# Mutating a minibinder at its interface with a LytTR family regulator

The target is a LytTR family transcriptional regulator from an unclassified Sphingobacterium, possibly just one domain of it.

Target sequence: MILSQANDCHLALVDIPNGNQPLKLLPSDFIFAKSMDNYCMIYFRKDGMVKKQMVRITLSRLSELLNTRSIHRCHRSFLVNFEKILVKEGNAQGFLLRFADTEDCAVISRSALESVRPYLSD

Starting minibinder: MTPQELIRIYKSFMGNLGKKEEYMRELRRRIEAAPEYKKLSPEERRRLFDAMDNMFAKKNDDAFPEFLNTYVELMMR

Folding the sequences together gives this model.
Amino acid sequence: MILSQANDCHLALVDIPNGNQPLKLLPSDFIFAKSMDNYCMIYFRKDGMVKKQMVRITLSRLSELLNTRSIHRCHRSFLVNFEKILVKEGNAQGFLLRFADTEDCAVISRSALESVRPYLSD
Amino acid sequence: MTPQELIRIYKSFMGNLGKKEEYMRELRRRIEAAPEYKKLSPEERRRLFDAMDNMFAKKNDDAFPEFLNTYVELMMR
Repeated sequence: MILSQANDCHLALVDIPNGNQPLKLLPSDFIFAKSMDNYCMIYFRKDGMVKKQMVRITLSRLSELLNTRSIHRCHRSFLVNFEKILVKEGNAQGFLLRFADTEDCAVISRSALESVRPYLSD
Repeated sequence: MTPQELIRIYKSFMGNLGKKEEYMRELRRRIEAAPEYKKLSPEERRRLFDAMDNMFAKKNDDAFPEFLNTYVELMMR
């Protein structure tokens, strides 16, 4: 029997490089990330609360590390866990995405909409 | 002040190391002027400015990320 890829398991902690103190999280605790210059603000659940942390990483590398079917790039500045979307608000530019326990939002761009549409179904 | 503005200020300082005092003064002014700063405890204010001072002293490669995250924790709750 051929073993599946190691990052298929959402119950295994992922180490996100962050200097001497890696950010360790389960992919299921990842909510979304927003890129800002050479940093990403990573939103994640810890101890029942939403936390946010700036990490020097690209969204592409972060997506590779998380390696999770529900987590997708949906805007040049956003990586989103589609299982965590609480509200989707359509507009002319795409969708504004809201999440539980934070006022901060993400965006699906109009250009990304067709590629992520399968993950938007409830 | 946004995290992106803070990153840009830091990069500007790194390109103008001879103007350290000017950058320290301007960054302190921006922080102290923000409404969020007025809500901080004396201990939180000390944590914030200690991290800023470590960044300007270039204590190690992690000093700026540490200041940036302290700023996010305290000023962007």

Every structure and binding outcome here is computed, and none has been measured.

## Helices 1 and 5 against the target's strands and loops

The first variant changes the starting design, our initial reference, with p.Gln4Trp and p.Asp62His. The binder's Gln4, in helix 1, rests on target Met36, while Asp62, in helix 5, hydrogen-bonds to target Asn20. When both mutations are applied, contact with the target is predicted to weaken sharply. No reliable bound arrangement emerges. Tryptophan may be too bulky beside Met36, but the histidine could also be responsible.

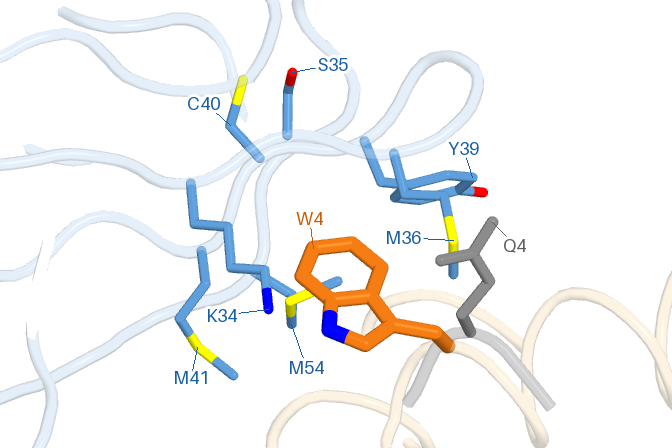
Position 4 in p.Gln4Trp near target Met36, Tyr39 and Met54, with the old side chain gray, the new one orange and target residues blue. Here and below, any dashes link polar atoms that lie close in one sampled model; a bond that most other predictions lack is treated as absent in the text.

The mutation p.Val72Glu replaces a helix 5 valine that lies against target Met41 and Lys52. Predicted binding is worse than that of the reference. Glu72 forms a salt bridge with Lys52, but the valine's packing disappears, as does the hydrogen bond from Met76's backbone to Lys52. Other contacts rearrange too. An exposed charge pair probably cannot repay the lost nonpolar contact.

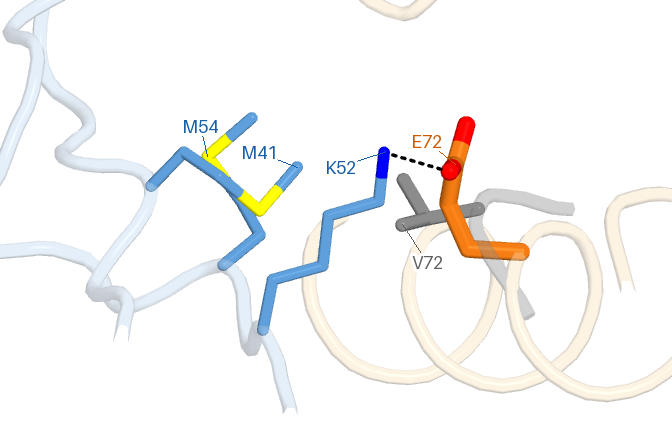
The p.Val72Glu site with target Met41, Lys52 and Met54.

In helix 1, p.Pro3Asp and p.Ile7Gly alter a proline touching target Met36 and Met54 and an isoleucine touching target Asp37 and Tyr39. This variant is expected to show much weaker binding than the reference. The model cannot place it with confidence. Both mutations remove nonpolar surface, and glycine also tends to destabilize helices, so either could be costly.

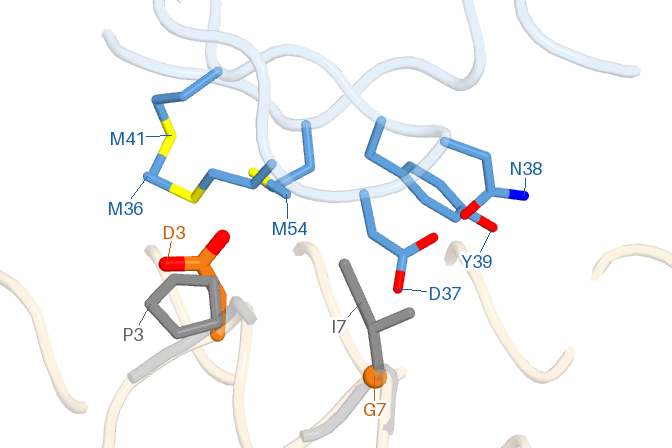
The p.Pro3Asp and p.Ile7Gly pair overlaid on the reference pose, near target Met36, Asp37, Tyr39 and Met54.

Next come p.Asn69Tyr and p.Met76Ile. Asn69, in helix 5, sits against target Met54 and hydrogen-bonds to its backbone, while Met76, in the terminal loop, bonds through its own backbone to target Lys52. Relative to the reference, the pair makes a far poorer predicted binder, with no dependable pose. Isoleucine retains the backbone atoms that Met76 uses, so suspicion leans toward the lost asparagine, though this variant cannot separate the two.

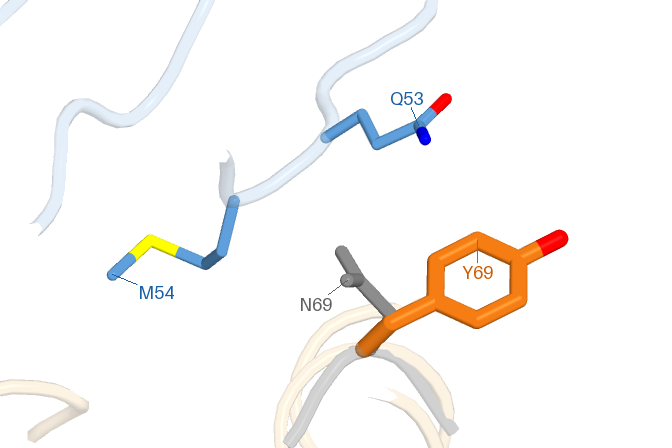
The p.Asn69Tyr mutation overlaid on the reference pose, beside target Gln53 and Met54.

## Around the Asp37 loop and the Met54 backbone

The mutations p.Ile7Phe and p.Lys11Tyr put aromatic rings on successive turns of helix 1. They replace the isoleucine resting on target Asp37 and Tyr39 and the lysine that forms a salt bridge with Asp37. Once they are introduced, the design is expected to become a much weaker binder. Its placement is uncertain. Crowding by the rings and loss of the charge pair are both plausible causes.

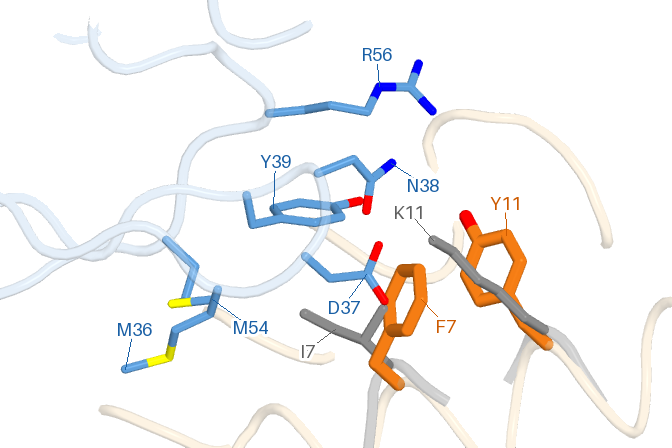
The p.Ile7Phe and p.Lys11Tyr pair overlaid on the reference pose, near target Asp37, Asn38 and Tyr39.

Arg8, also in helix 1, has no persistent contact with the target. If the binder is edited by p.Arg8Ala, it is predicted to bind less strongly. Alanine makes no lasting contact either, so the contacts do not explain the decline.

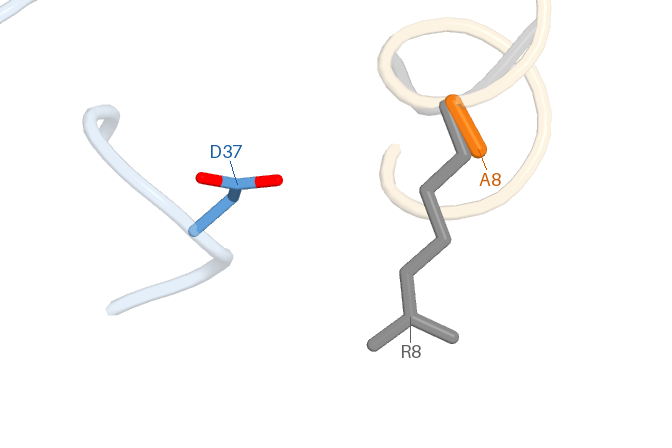
The p.Arg8Ala site with target Asp37.

Another variant combines p.Lys11Arg, at the salt bridge to target Asp37, with p.Asn69Phe, at the hydrogen bond to the target's Met54 backbone. With these applied, contact is expected to weaken greatly. No convincing complex is found. Arginine preserves the positive charge, whereas phenylalanine's side chain cannot replace asparagine's hydrogen bond, making position 69 the likelier, though unproven, cause.

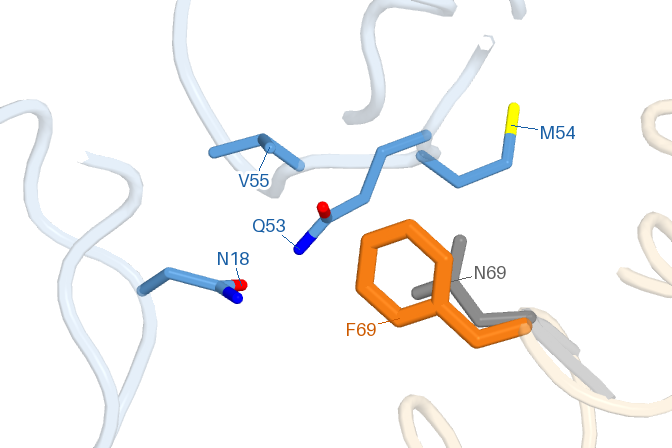
The p.Asn69Phe mutation overlaid on the reference pose, near target Gln53, Met54 and Val55.

## Helix 5 across Tyr39 and Met54

The mutations p.Asp62Pro and p.Leu68Pro replace the aspartate bonded to target Asn20 and a leucine that bridges target Tyr39 and Met54. Modelled binding is worse than the reference's. The binder shifts: Pro62 makes a backbone hydrogen bond to Tyr39, Pro68 touches only Met54, and Phe64 leaves Tyr39. Proline lacks the amide hydrogen that helical bonding needs, so distortion of helix 5 is a reasonable guess.

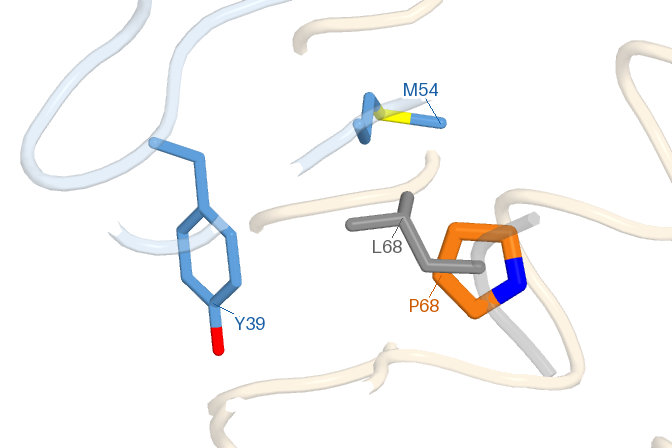
The p.Leu68Pro site with target Tyr39 and Met54.

Next, p.Arg8Tyr changes the arginine that lacks a regular target partner, and p.Phe64His changes a helix 5 ring lying against target Tyr39. This variant is predicted to show weaker binding than the reference. His64 keeps the packing and adds a hydrogen bond to Tyr39, and a few contacts appear elsewhere, while Tyr8 stays unengaged. Losing Arg8 already hurts in the alanine variant, so histidine cannot be singled out.

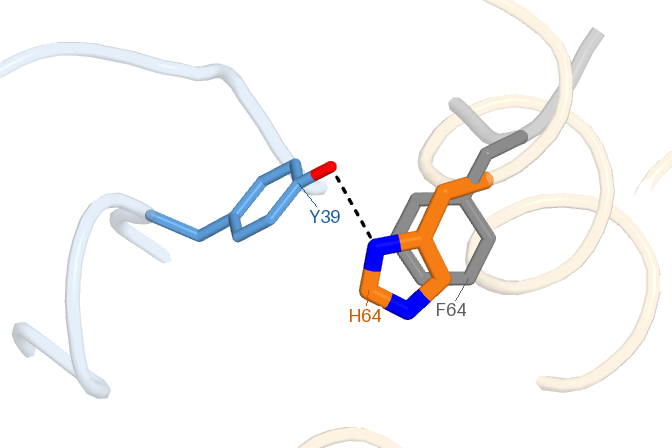
The p.Phe64His site with target Tyr39.

On its own, p.Leu68Tyr enlarges the residue spanning target Tyr39 and Met54. Relative to the reference, it gives a roughly equivalent predicted binder, and it is not kept. The pose moves so that Tyr68 lies on Met41 and Met54. Val72 loses Met41 and Met76 loses Lys52, while Lys11 gains Tyr39 and Asp61 bonds to target Asn38. The gains and losses appear to cancel.

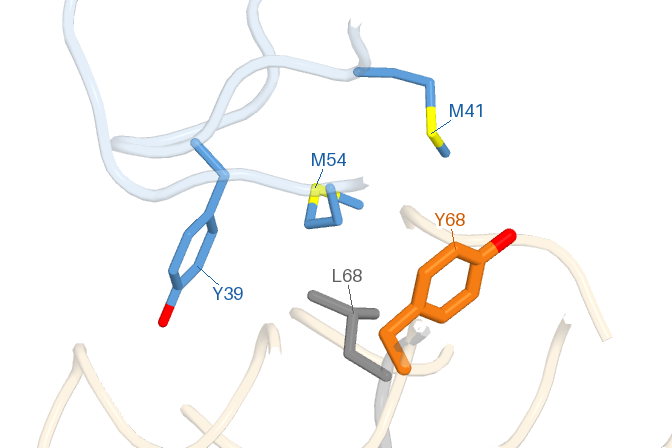
The p.Leu68Tyr site with target Tyr39, Met41 and Met54.

With p.Asn69Val, the only change is to the residue that touches target Met54 and bonds to its backbone. Once valine is introduced, the design is expected to become a far weaker binder. It has no trustworthy pose. Valine is close to asparagine in size but lacks its amide, suggesting that the hydrogen bond helps fix the binder's position. That would also fit the tyrosine and phenylalanine variants.

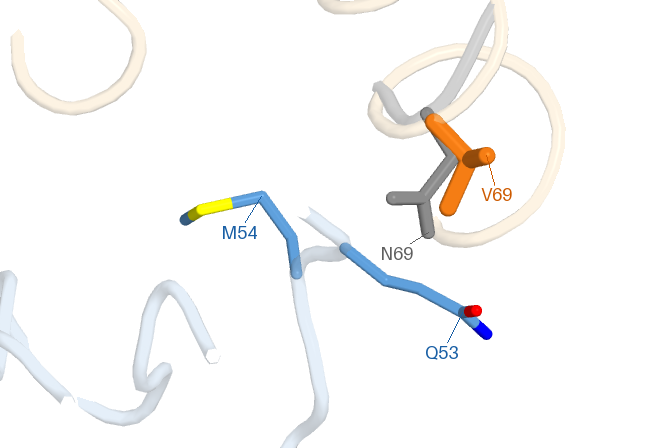
The p.Asn69Val mutation overlaid on the reference pose, beside target Gln53 and Met54.

## Helix 1 and the following loop

Neither Ile9, in helix 1, nor Leu17, in the loop after it, keeps up any contact with the target. If the binder is edited by p.Ile9Phe and p.Leu17Pro, it is predicted to bind more strongly. The new residues also stay off the target, so contacts offer no explanation. Better internal packing or a stiffer loop might help, but neither mutation is tested alone. Both carry forward into the new reference.

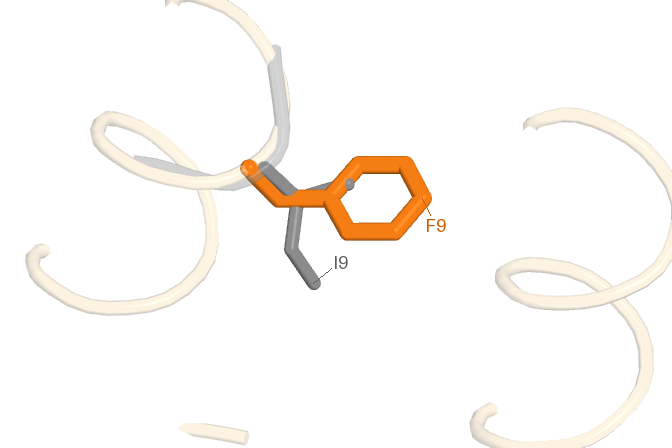
The p.Ile9Phe site, with no target residue close enough to be drawn.

## The Tyr39 and Arg56 side of the interface

In this reference, Pro65 of helix 5 leans on target Tyr39. When p.Pro65Asp is applied, contact with the target is predicted to strengthen. Asp65 packs against Tyr39 and Arg56, hydrogen-bonding to the first and forming a salt bridge with the second. Asp62 now pairs with Arg56 too, although Lys11 loses its salt bridge to Asp37. A short carboxylate seems well suited to a spot offering both a hydroxyl and a positive charge. This variant becomes the reference.

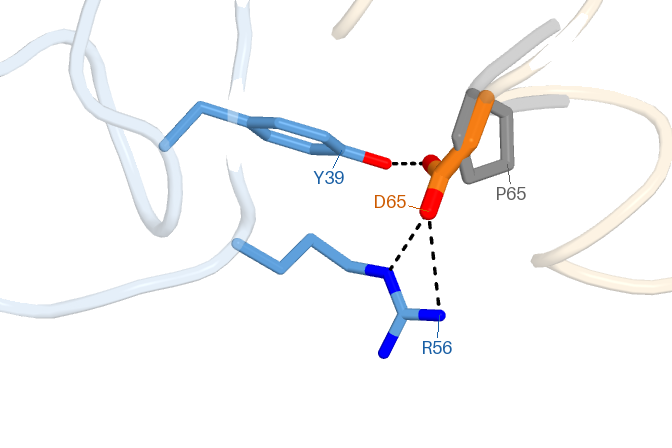
The p.Pro65Asp site with target Tyr39 and Arg56.

The mutation p.Asp62Glu lengthens one of the acids paired with target Arg56. Computed binding is on par with the reference, which stays unchanged. Glu62 gives up the salt bridge and only grazes target Asn20. That bridge therefore looks dispensable, perhaps because Asp65 already engages Arg56.

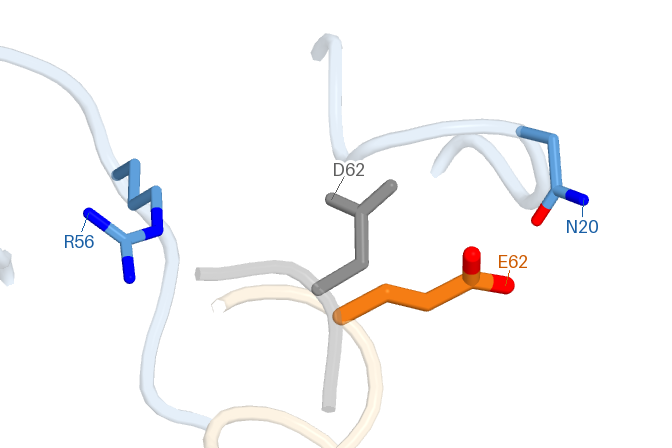
The p.Asp62Glu site with target Asn20 and Arg56.

With p.Leu68Val, the leucine on target Tyr39 and Met54 becomes smaller. The variant is expected to bind about as well as the reference, and it is not adopted. Val68 holds only Met54, but Pro3 picks up target Met41, Ile7 reaches Met54 and Asp61 settles against Arg56. As with tyrosine here, other residues seem to compensate.

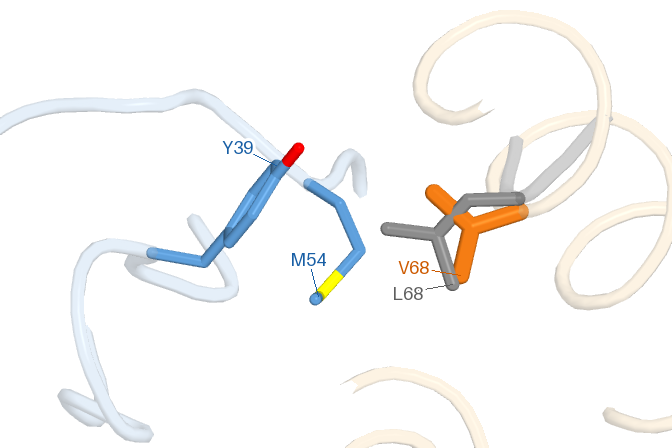
The p.Leu68Val site with target Tyr39 and Met54.

Together, p.Asp62Gln and p.Phe64Leu alter an acid paired with target Arg56 and the ring on target Tyr39. Relative to the reference, they make a poorer predicted binder. Gln62 merely brushes Asn20, and Leu64 still meets Tyr39. Asp61 gains a salt bridge to Arg56, while Lys11 loses a hydrogen bond to Asn38. Since Glu62 sheds its bridge harmlessly, the missing ring or the reduced negative charge may matter more.

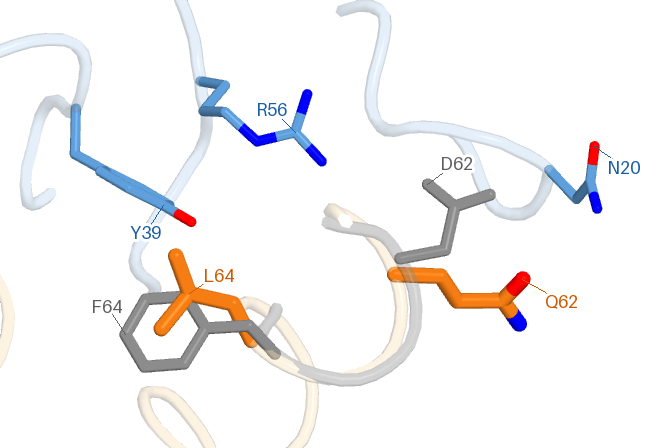
The p.Asp62Gln and p.Phe64Leu sites with target Asn20, Tyr39 and Arg56.

The pair p.Asp61Ser and p.Asn69Lys replaces a helix 5 aspartate that just reaches target Arg56 and the asparagine bonded to the target's Met54 backbone. Once they are introduced, the design is expected to become a much weaker binder. The model finds no secure placement. Lysine can donate hydrogen bonds but is probably too long to mimic asparagine, although a contribution from Ser61 cannot be excluded.

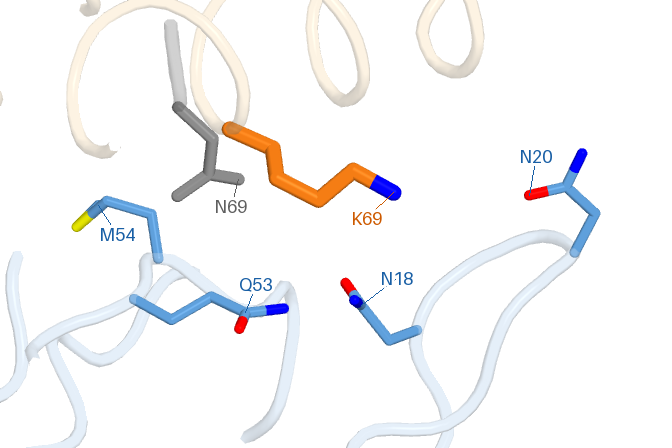
The p.Asn69Lys mutation overlaid on the reference pose, near target Asn18, Asn20, Gln53 and Met54.

The mutation p.Arg8Lys changes an arginine now skimming target Asp37, and p.Asp65Asn neutralizes the aspartate engaging target Tyr39 and Arg56. If the binder is edited this way, it is predicted to bind far less strongly. Lys8 still skims Asp37. Asn65 rests on Tyr39 but loses the hydrogen bond and all contact with Arg56, and Asp61 replaces Asp62 as a partner for that arginine. The lost charge at 65 is the likely cause, though position 8 is also sensitive.

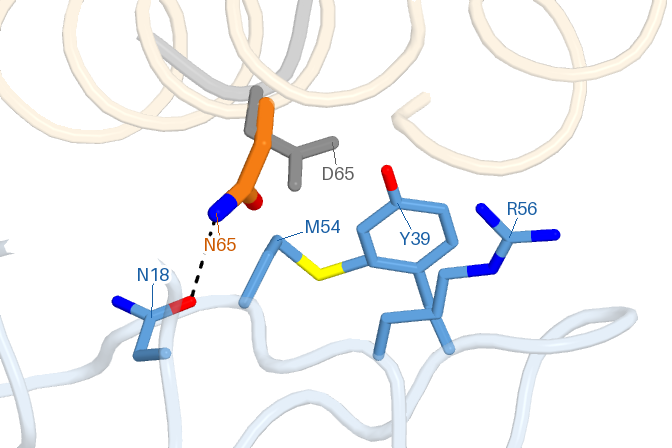
The p.Asp65Asn site with target Tyr39, Met54 and Arg56.

## What this target wants from a binder

The best design carries p.Ile9Phe, p.Leu17Pro and p.Pro65Asp. Its interface is modelled with confidence, and its predicted binding is far better than that of the starting design.

Final sequence: MTPQELIRFYKSFMGNPGKKEEYMRELRRRIEAAPEYKKLSPEERRRLFDAMDNMFAKKNDDAFDEFLNTYVELMMR

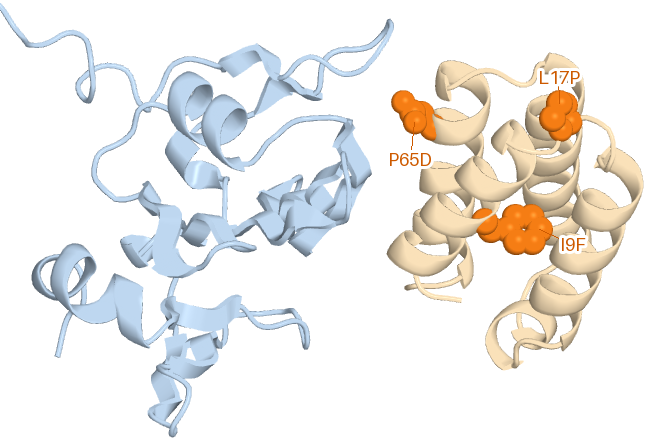
The whole final complex, with the target pale blue, the binder pale orange and side chains that differ from the start as orange spheres.

The predictions favor two short polar side chains on the binder's helix 5: Asn69, bonding to the target's Met54 backbone, and Asp65, engaging target Tyr39 and Arg56. Around them they favor nonpolar packing, with Val72 on target Met41 and Lys52 and, less certainly, Phe64 on Tyr39. Position 68 accepts leucine, valine or tyrosine against Met54, and position 62 accepts either acid.

On helix 1, the predictions favor keeping Pro3 and Gln4 on target Met36, Ile7 on Asp37 and Tyr39, and Lys11 by Asn38, although these are only tested in pairs of mutations. Arg8 and the Phe9 and Pro17 combination are also preferred, despite little or no target contact.

The changes to avoid, by these predictions, are replacing Asn69, trading Val72's packing for a charge and, probably, neutralizing Asp65. Paired mutations also caution against prolines at 62 and 68 and against bulky rings or glycine on the contact face of helix 1.